The starting design was a 115-residue nanobody (VHH) set against an Lrp/AsnC family transcriptional regulator from a Euryarchaeota archaeon.

Target sequence: MEKVYVLIKVEPGTLEGVLKGIERIKGVAEVSAVTGPYDLIAKVEGDYITDALGVVVRDLRAVKGIANTETLVAVKI

Starting nanobody: QVQLVESGGGLVQAGGSLRLSCAASGFSDEVLIMAWYRQAPGKEREWVAAIIVPYDLPKYADSVKGRFTISRDNAKNTVYLQMNSLKPEDTAVYYCYVLSGNSYWGQGTQVTVSA

Predicted complex (target, then binder):
Amino acid sequence: MEKVYVLIKVEPGTLEGVLKGIERIKGVAEVSAVTGPYDLIAKVEGDYITDALGVVVRDLRAVKGIANTETLVAVKI
Amino acid sequence: QVQLVESGGGLVQAGGSLRLSCAASGFSDEVLIMAWYRQAPGKEREWVAAIIVPYDLPKYADSVKGRFTISRDNAKNTVYLQMNSLKPEDTAVYYCYVLSGNSYWGQGTQVTVSA
Repeated sequence: MEKVYVLIKVEPGTLEGVLKGIERIKGVAEVSAVTGPYDLIAKVEGDYITDALGVVVRDLRAVKGIANTETLVAVKI
Repeated sequence: QVQLVESGGGLVQAGGSLRLSCAASGFSDEVLIMAWYRQAPGKEREWVAAIIVPYDLPKYADSVKGRFTISRDNAKNTVYLQMNSLKPEDTAVYYCYVLSGNSYWGQGTQVTVSA
């Protein structure tokens, strides 16, 4: 499975709703609330890296309450 | 019918440059991702670069970052890969990829980088 990580900033008062919305998306392996400049981190998986990016651009972005995202492609060491 | 046609491959010396093109046509769904993959003999196909079309946002594999640039034209039907500072380890068949409802693959174009 190929993967990307998405850092997510949410609108005020929307954290739990956004987290629950993201958890339901097919291809999202996990989502966690985090400290720091972002509010959530999601792990998105697919057979190809471009399938995981497709989930981000089609499905994850459609969740109401997301203010901003930063998509990180996993590096293989 | 969906068609992806790669061109621009060839033989080049290390340190040289090539520009790959992929002419894409026949899509009935929104084009979401345009990308390049490569496969060296005996290796698994690996992702090289993608552009997230609605955001006009490029992403790169770590091995090519700073050397390769993905782009597309205003007509949104051709994607390019500018490959600079080429190394022998960049030798592979390069495949165009498009996500538009389904995933589509080109036939590939050979890139050979000699020492």

All structures and effects on binding described here were computed, not measured. Residues are numbered sequentially along each chain, not by an antibody scheme.

The nanobody sat mainly on a helical stretch of the target, from I49 to R61. Binder I33, Y37 and Y97 surrounded target T50, with both tyrosines hydrogen bonding to it. Farther along, binder L32, I52, P54 and Y55 gathered around target V57. The framework also reached beyond the helix: W105 lay against target Y48, W47 against target I49 and V73, and D62 against target V75, while K59 hydrogen bonded to the backbone of target T71.

Each step made one edit to the template, meaning the best design up to that point.

## Step 1: S103R

Binder S103, in CDR3, only grazed target D51. With arginine there the design ranked better and became the template. R103 lay against target Y48 and D51 and formed a salt bridge with D51, while binder Y97 gained a hydrogen bond to the D51 backbone. The long, positive side chain probably suited a site offering both an aromatic ring and a carboxylate.

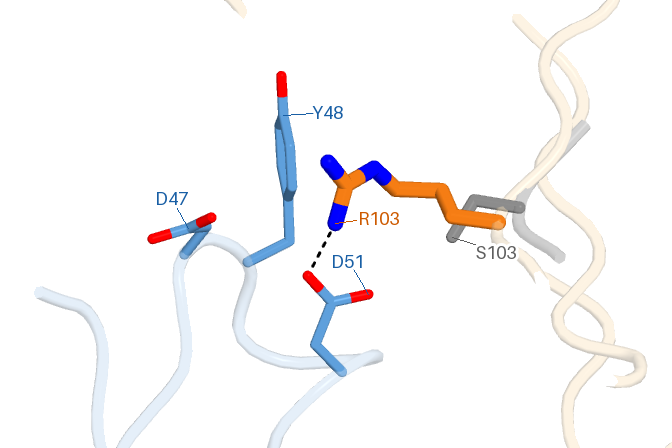
S103R beside target D47, Y48 and D51, with the old side chain in gray, the new one in orange and target residues in blue. Throughout, dashed lines are the polar contacts of just the one model drawn; a bond that most other predictions lack is treated as absent in the text.

## Step 2: I52W

In CDR2, I52 rested on target V57. Predicted affinity fell sharply when it became tryptophan. The new ring met target L53, V56 and T71 instead, and binder K59 lost its hydrogen bond to the T71 backbone. The indole may have been too bulky to fit without disturbing its neighbors.

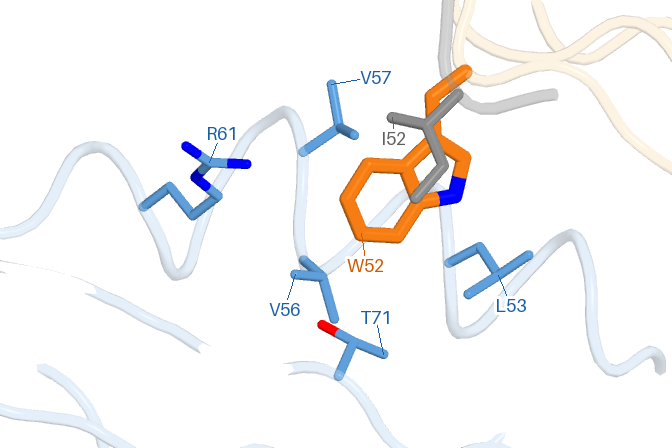
I52W with target L53, V56, V57, R61 and T71.

## Step 3: I33F

Phenylalanine replaced CDR1 residue I33, which contacted target T50 and L53. The variant ranked far worse. It could not be placed on the target with confidence, so crowding by the larger ring was only a possible explanation.

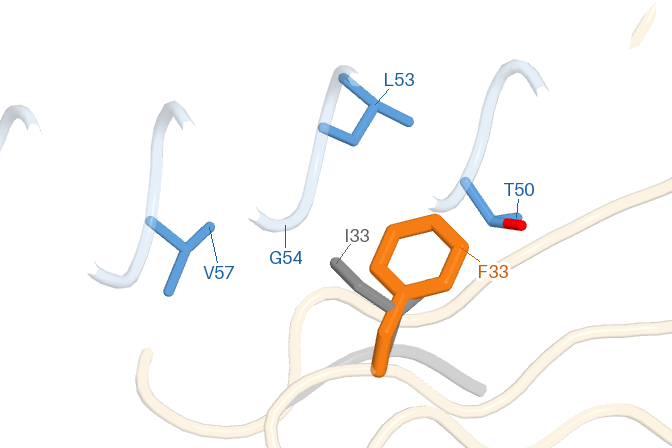
I33F with target T50, L53, G54 and V57.

## Step 4: P54L

P54, a CDR2 residue lying against target V57, was changed to leucine. This edit was predicted to be strongly deleterious. L54 touched target R61 instead, and both binder Y97 and R103 lost some of their contact with target D51. Proline's rigid ring may have held the loop in a shape that seated the wider interface.

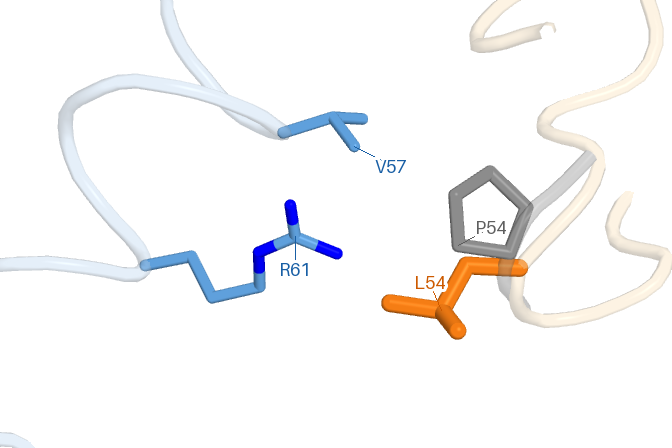
P54L with target V57 and R61.

## Step 5: R103E

This edit reversed the charge of binder R103, which leaned on target Y48 and paired with D51. Predicted affinity dropped steeply. No reliable pose emerged, but trading a salt bridge for repulsion from D51 was a likely cause.

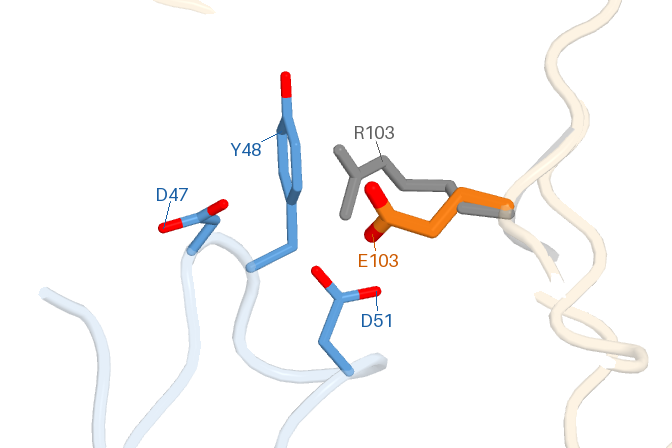
R103E laid onto the earlier design's pose, with target D47, Y48 and D51.

## Step 6: Y97D

In CDR3, Y97 pressed against target T50 and hydrogen bonded to T50, D51 and the D51 backbone. Aspartate in its place ranked far worse. D97 still engaged T50 but no longer D51, and binder L32, Y37 and I52 lost packing along the helix, although Y37 gained a bond to the target I49 backbone. Aspartate was probably too short, and its charge ill suited to the vicinity of D51.

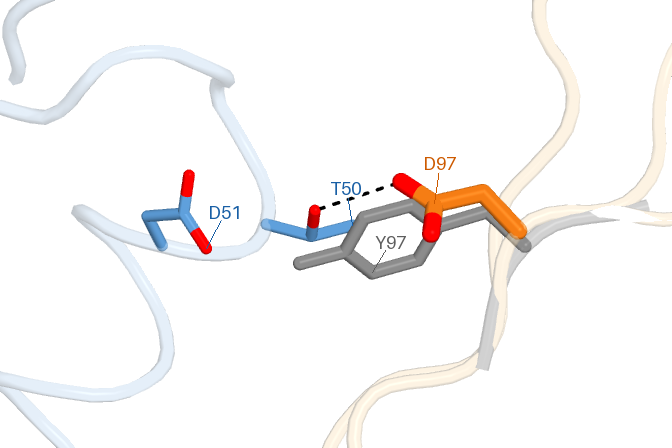
Y97D with target T50 and D51.

## Step 7: Y97R

The same tyrosine, spanning target T50 and D51, was next changed to arginine. The result was a large fall in predicted affinity. R97 hydrogen bonded to T50, formed a salt bridge with D51 and touched target Y48, but binder R103 lost its own contact with Y48. The two arginines may have competed for one patch, and the added charge pair apparently could not replace the tyrosine's fit.

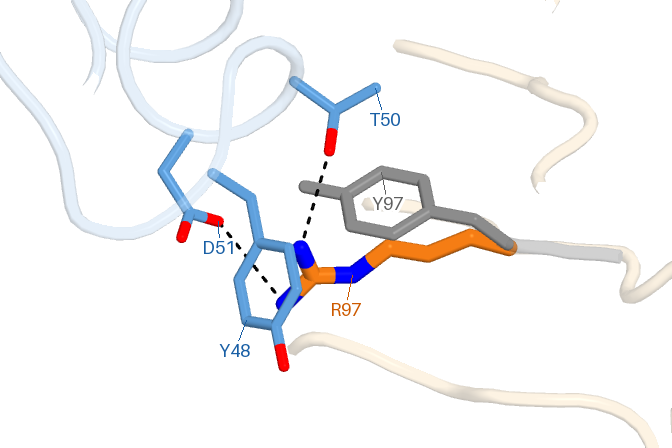
Y97R with target Y48, T50 and D51.

## Step 8: R103N

Asparagine replaced binder R103, the partner of target Y48 and D51. The design ranked worse. N103 hydrogen bonded to D51 but lacked both the packing and the salt bridge. The penalty was milder than with glutamate, consistent with a site that preferred positive charge to neutral, and neutral to negative.

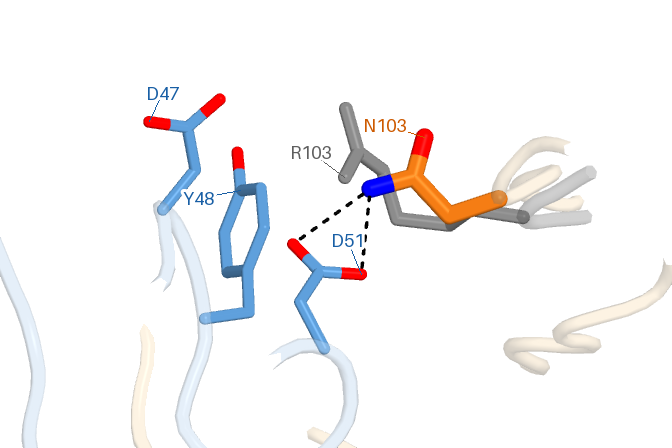
R103N with target D47, Y48 and D51.

## Step 9: I33T

Binder I33, seated on target T50 and L53, became the smaller, polar threonine. The change was predicted to be highly deleterious. T33 kept only L53, and binder Y37 and Y97 lost their hydrogen bonds to the target backbone. New contacts from binder L32 to target V57 and from binder R103 to target D47 did not compensate. Isoleucine's packing on T50 probably supported the hydrogen bonds around it.

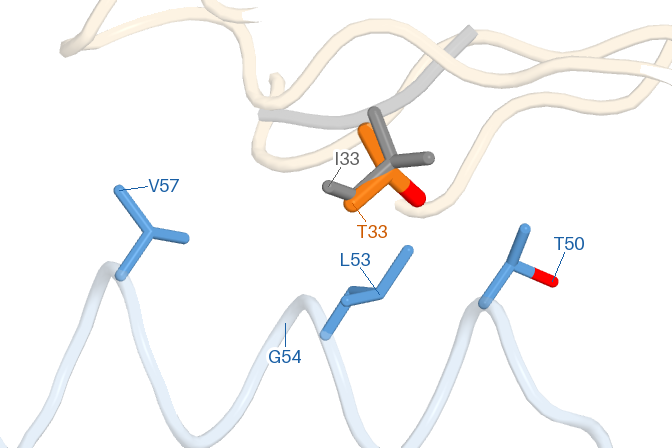
I33T with target T50, L53, G54 and V57.

## Step 10: A50N

Binder A50, in CDR2, made only glancing contact with target T50 and L53. Predicted affinity fell with asparagine in its place. N50 packed against target T50 and binder R103 gained a salt bridge with target D47, but binder K59 lost its bond to the target T71 backbone. Fitting a polar amide into this space may have shifted the nanobody.

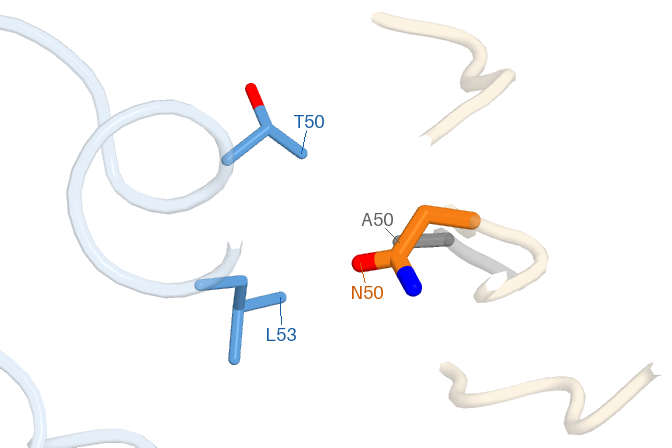
A50N with target T50 and L53.

## Step 11: L32F

In the template, CDR1 residue L32 lay along target R58. Its replacement by phenylalanine ranked far worse. F32 merely brushed target V57, and binder Y97 lost its bond to the target D51 backbone. The flat ring seemed unable to settle where leucine had.

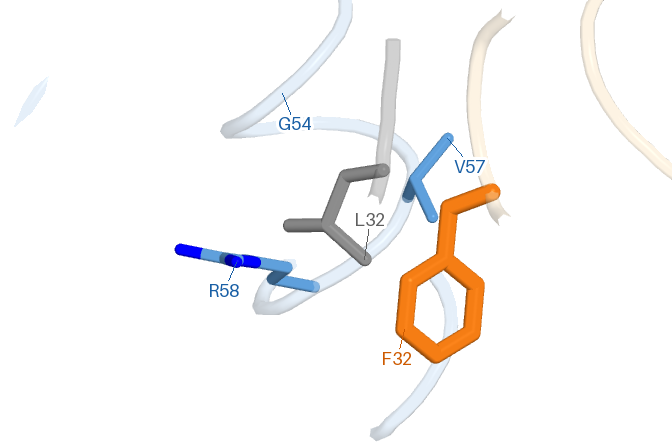
L32F with target G54, V57 and R58.

## Step 12: A35Q

Glutamine was introduced at A35, a CDR1 residue just within reach of target T50. Predicted affinity declined greatly. The modelled complex was too uncertain to interpret, though there may have been little room beside T50 for a long side chain.

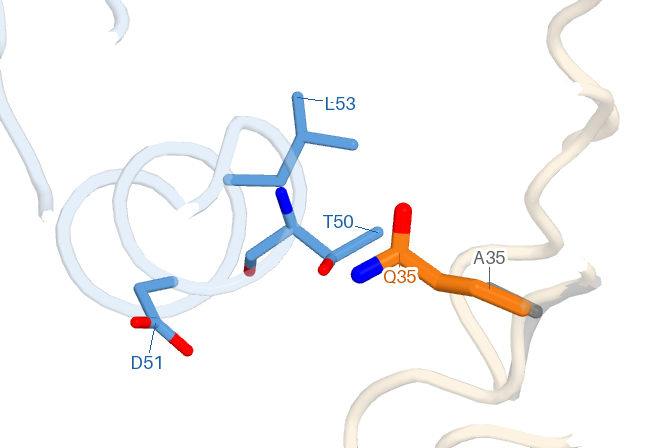
A35Q laid onto the earlier design's pose, with target T50, D51 and L53.

## Step 13: L99I

L99, in CDR3, lightly touched target T50, D51 and G54. Exchanging it for its isomer isoleucine was predicted to be strongly deleterious. I99 settled on T50 and binder L32 on target V57, but binder Y97 lost hydrogen bonds to T50 and the D51 backbone, and binder R103 left target Y48. Branching closer to the backbone probably disturbed these neighbors.

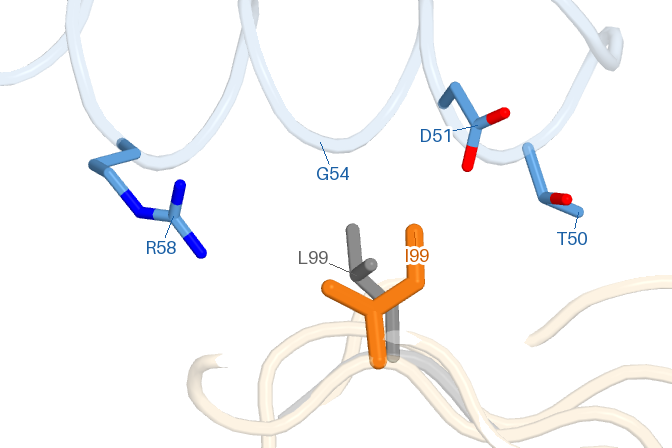
L99I with target T50, D51, G54 and R58.

## Step 14: I33A

Binder I33, in contact with target T50 and L53, was shortened to alanine. This design ranked far below the template and yielded no dependable pose. With phenylalanine, threonine and alanine all heavily penalized, the position appeared to need a hydrophobic side chain of about isoleucine's size and shape.

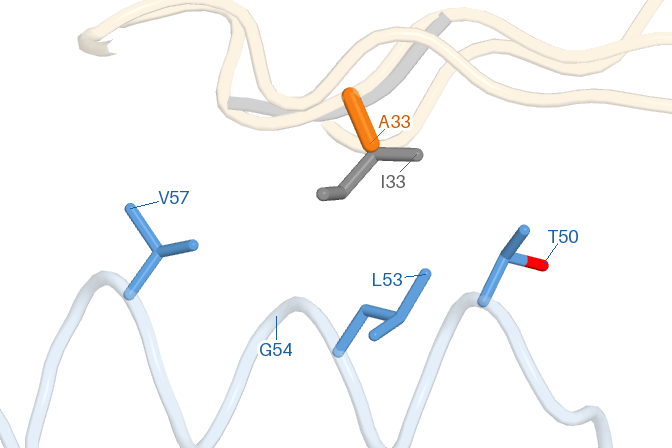
I33A laid onto the earlier design's pose, with target T50, L53, G54 and V57.

## Step 15: Y97N

Asparagine took the place of binder Y97, which bonded to target T50 and D51. Predicted affinity fell. N97 retained a hydrogen bond to T50 but neither packed on it nor reached D51, while binder Y37 gained a bond to the target I49 backbone. Together, the substitutions here suggested that tyrosine's combination of ring, reach and hydroxyl mattered, and that either charge added to the cost of losing it.

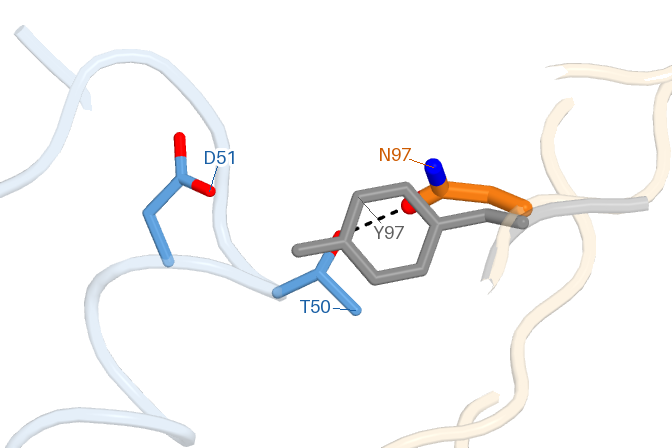
Y97N with target T50 and D51.

## Step 16: D29S

D29, in CDR1, had no persistent contact with the target. Changing it to serine was predicted to be neutral, and the edit was not kept. S29 also made no lasting contact, which probably explained the lack of effect.

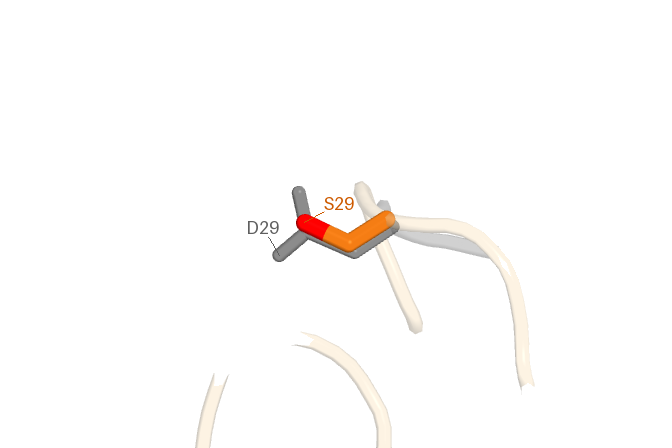
D29S, with no target residue close enough to be drawn.

## Step 17: L99F

Phenylalanine replaced binder L99, which skimmed target T50, D51 and G54. Predicted affinity rose, and L99F joined S103R in the template. F99 lay against D51 and G54, binder Y97 gained a hydrogen bond to the T50 backbone, and binder L32 met target V57. Glycine leaves an open patch on a helix, and the flat ring probably covered it better than leucine or isoleucine could.

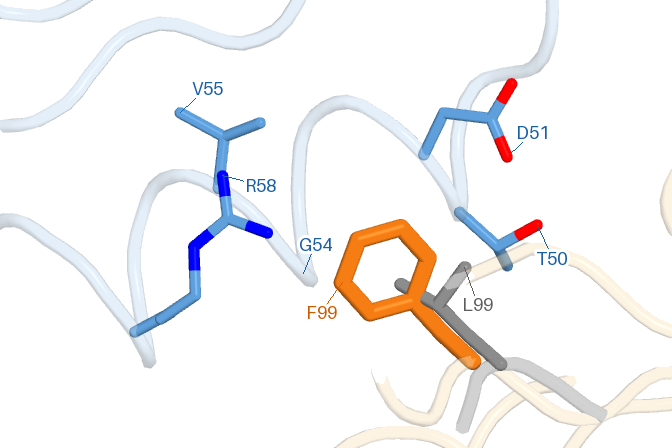
L99F with target T50, D51, G54, V55 and R58.

## Step 18: Y55D

In the current template, CDR2 residue Y55 had only marginal contact with target R61. Aspartate there was predicted to be beneficial and was carried forward. D55 formed a salt bridge with R61, and the backbone of binder G101 gained a hydrogen bond to target R58. A compact carboxylate likely made better use of the nearby positive charge than a loosely placed ring had.

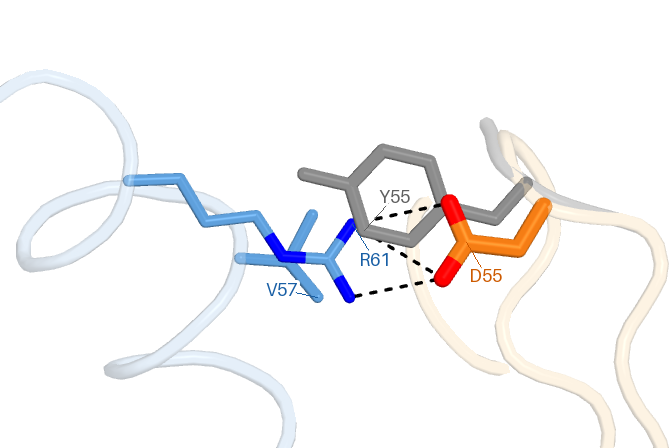
Y55D with target V57 and R61.

## Step 19: R103E

Glutamate was tried again at binder R103, which still contacted target Y48 and paired with D51 in the updated template. The variant ranked far worse. E103 stayed against Y48 but placed its negative charge close to D51, supporting the inference that charge complementarity mattered at this position.

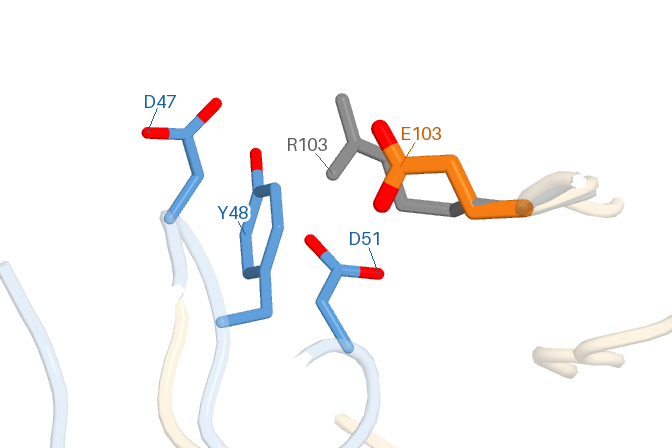
R103E with target D47, Y48 and D51.

## The resulting design

The best design carried Y55D, L99F and S103R. It ranked far better than the starting nanobody, and its interface was predicted with confidence.

Final sequence: QVQLVESGGGLVQAGGSLRLSCAASGFSDEVLIMAWYRQAPGKEREWVAAIIVPDDLPKYADSVKGRFTISRDNAKNTVYLQMNSLKPEDTAVYYCYVFSGNRYWGQGTQVTVSA

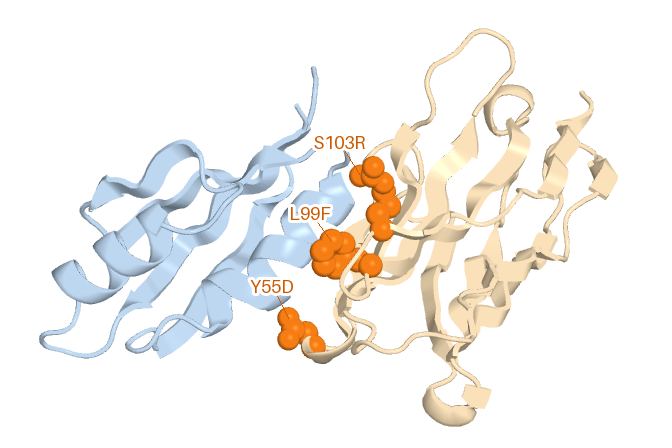
The whole final complex, with the target in pale blue, the binder in pale orange and the side chains that differ from the start as orange spheres.

The predictions favored a binder that fitted closely around target T50 and D51. That called for a medium-sized hydrophobic side chain at binder position 33 and tyrosine at 97, with small alanines nearby at 35 and 50. Along the helix, they favored an aromatic ring at 99 over target G54, and retention of binder L32, I52 and P54. Framework Y37, W47, K59 and W105 also contacted the target, although no edit tested them. On either side of this core, the preferred charges complemented the target's: arginine at 103 for target D51, and aspartate at 55 for target R61.

The predictions disfavored negative charge near target D51, extra bulk at binder 32, 33, 35, 50 or 52, smaller side chains at 33, isoleucine at 99 and every replacement tried for Y97. New contacts generally did not pay when they came at the expense of existing hydrogen bonds to the target's backbone.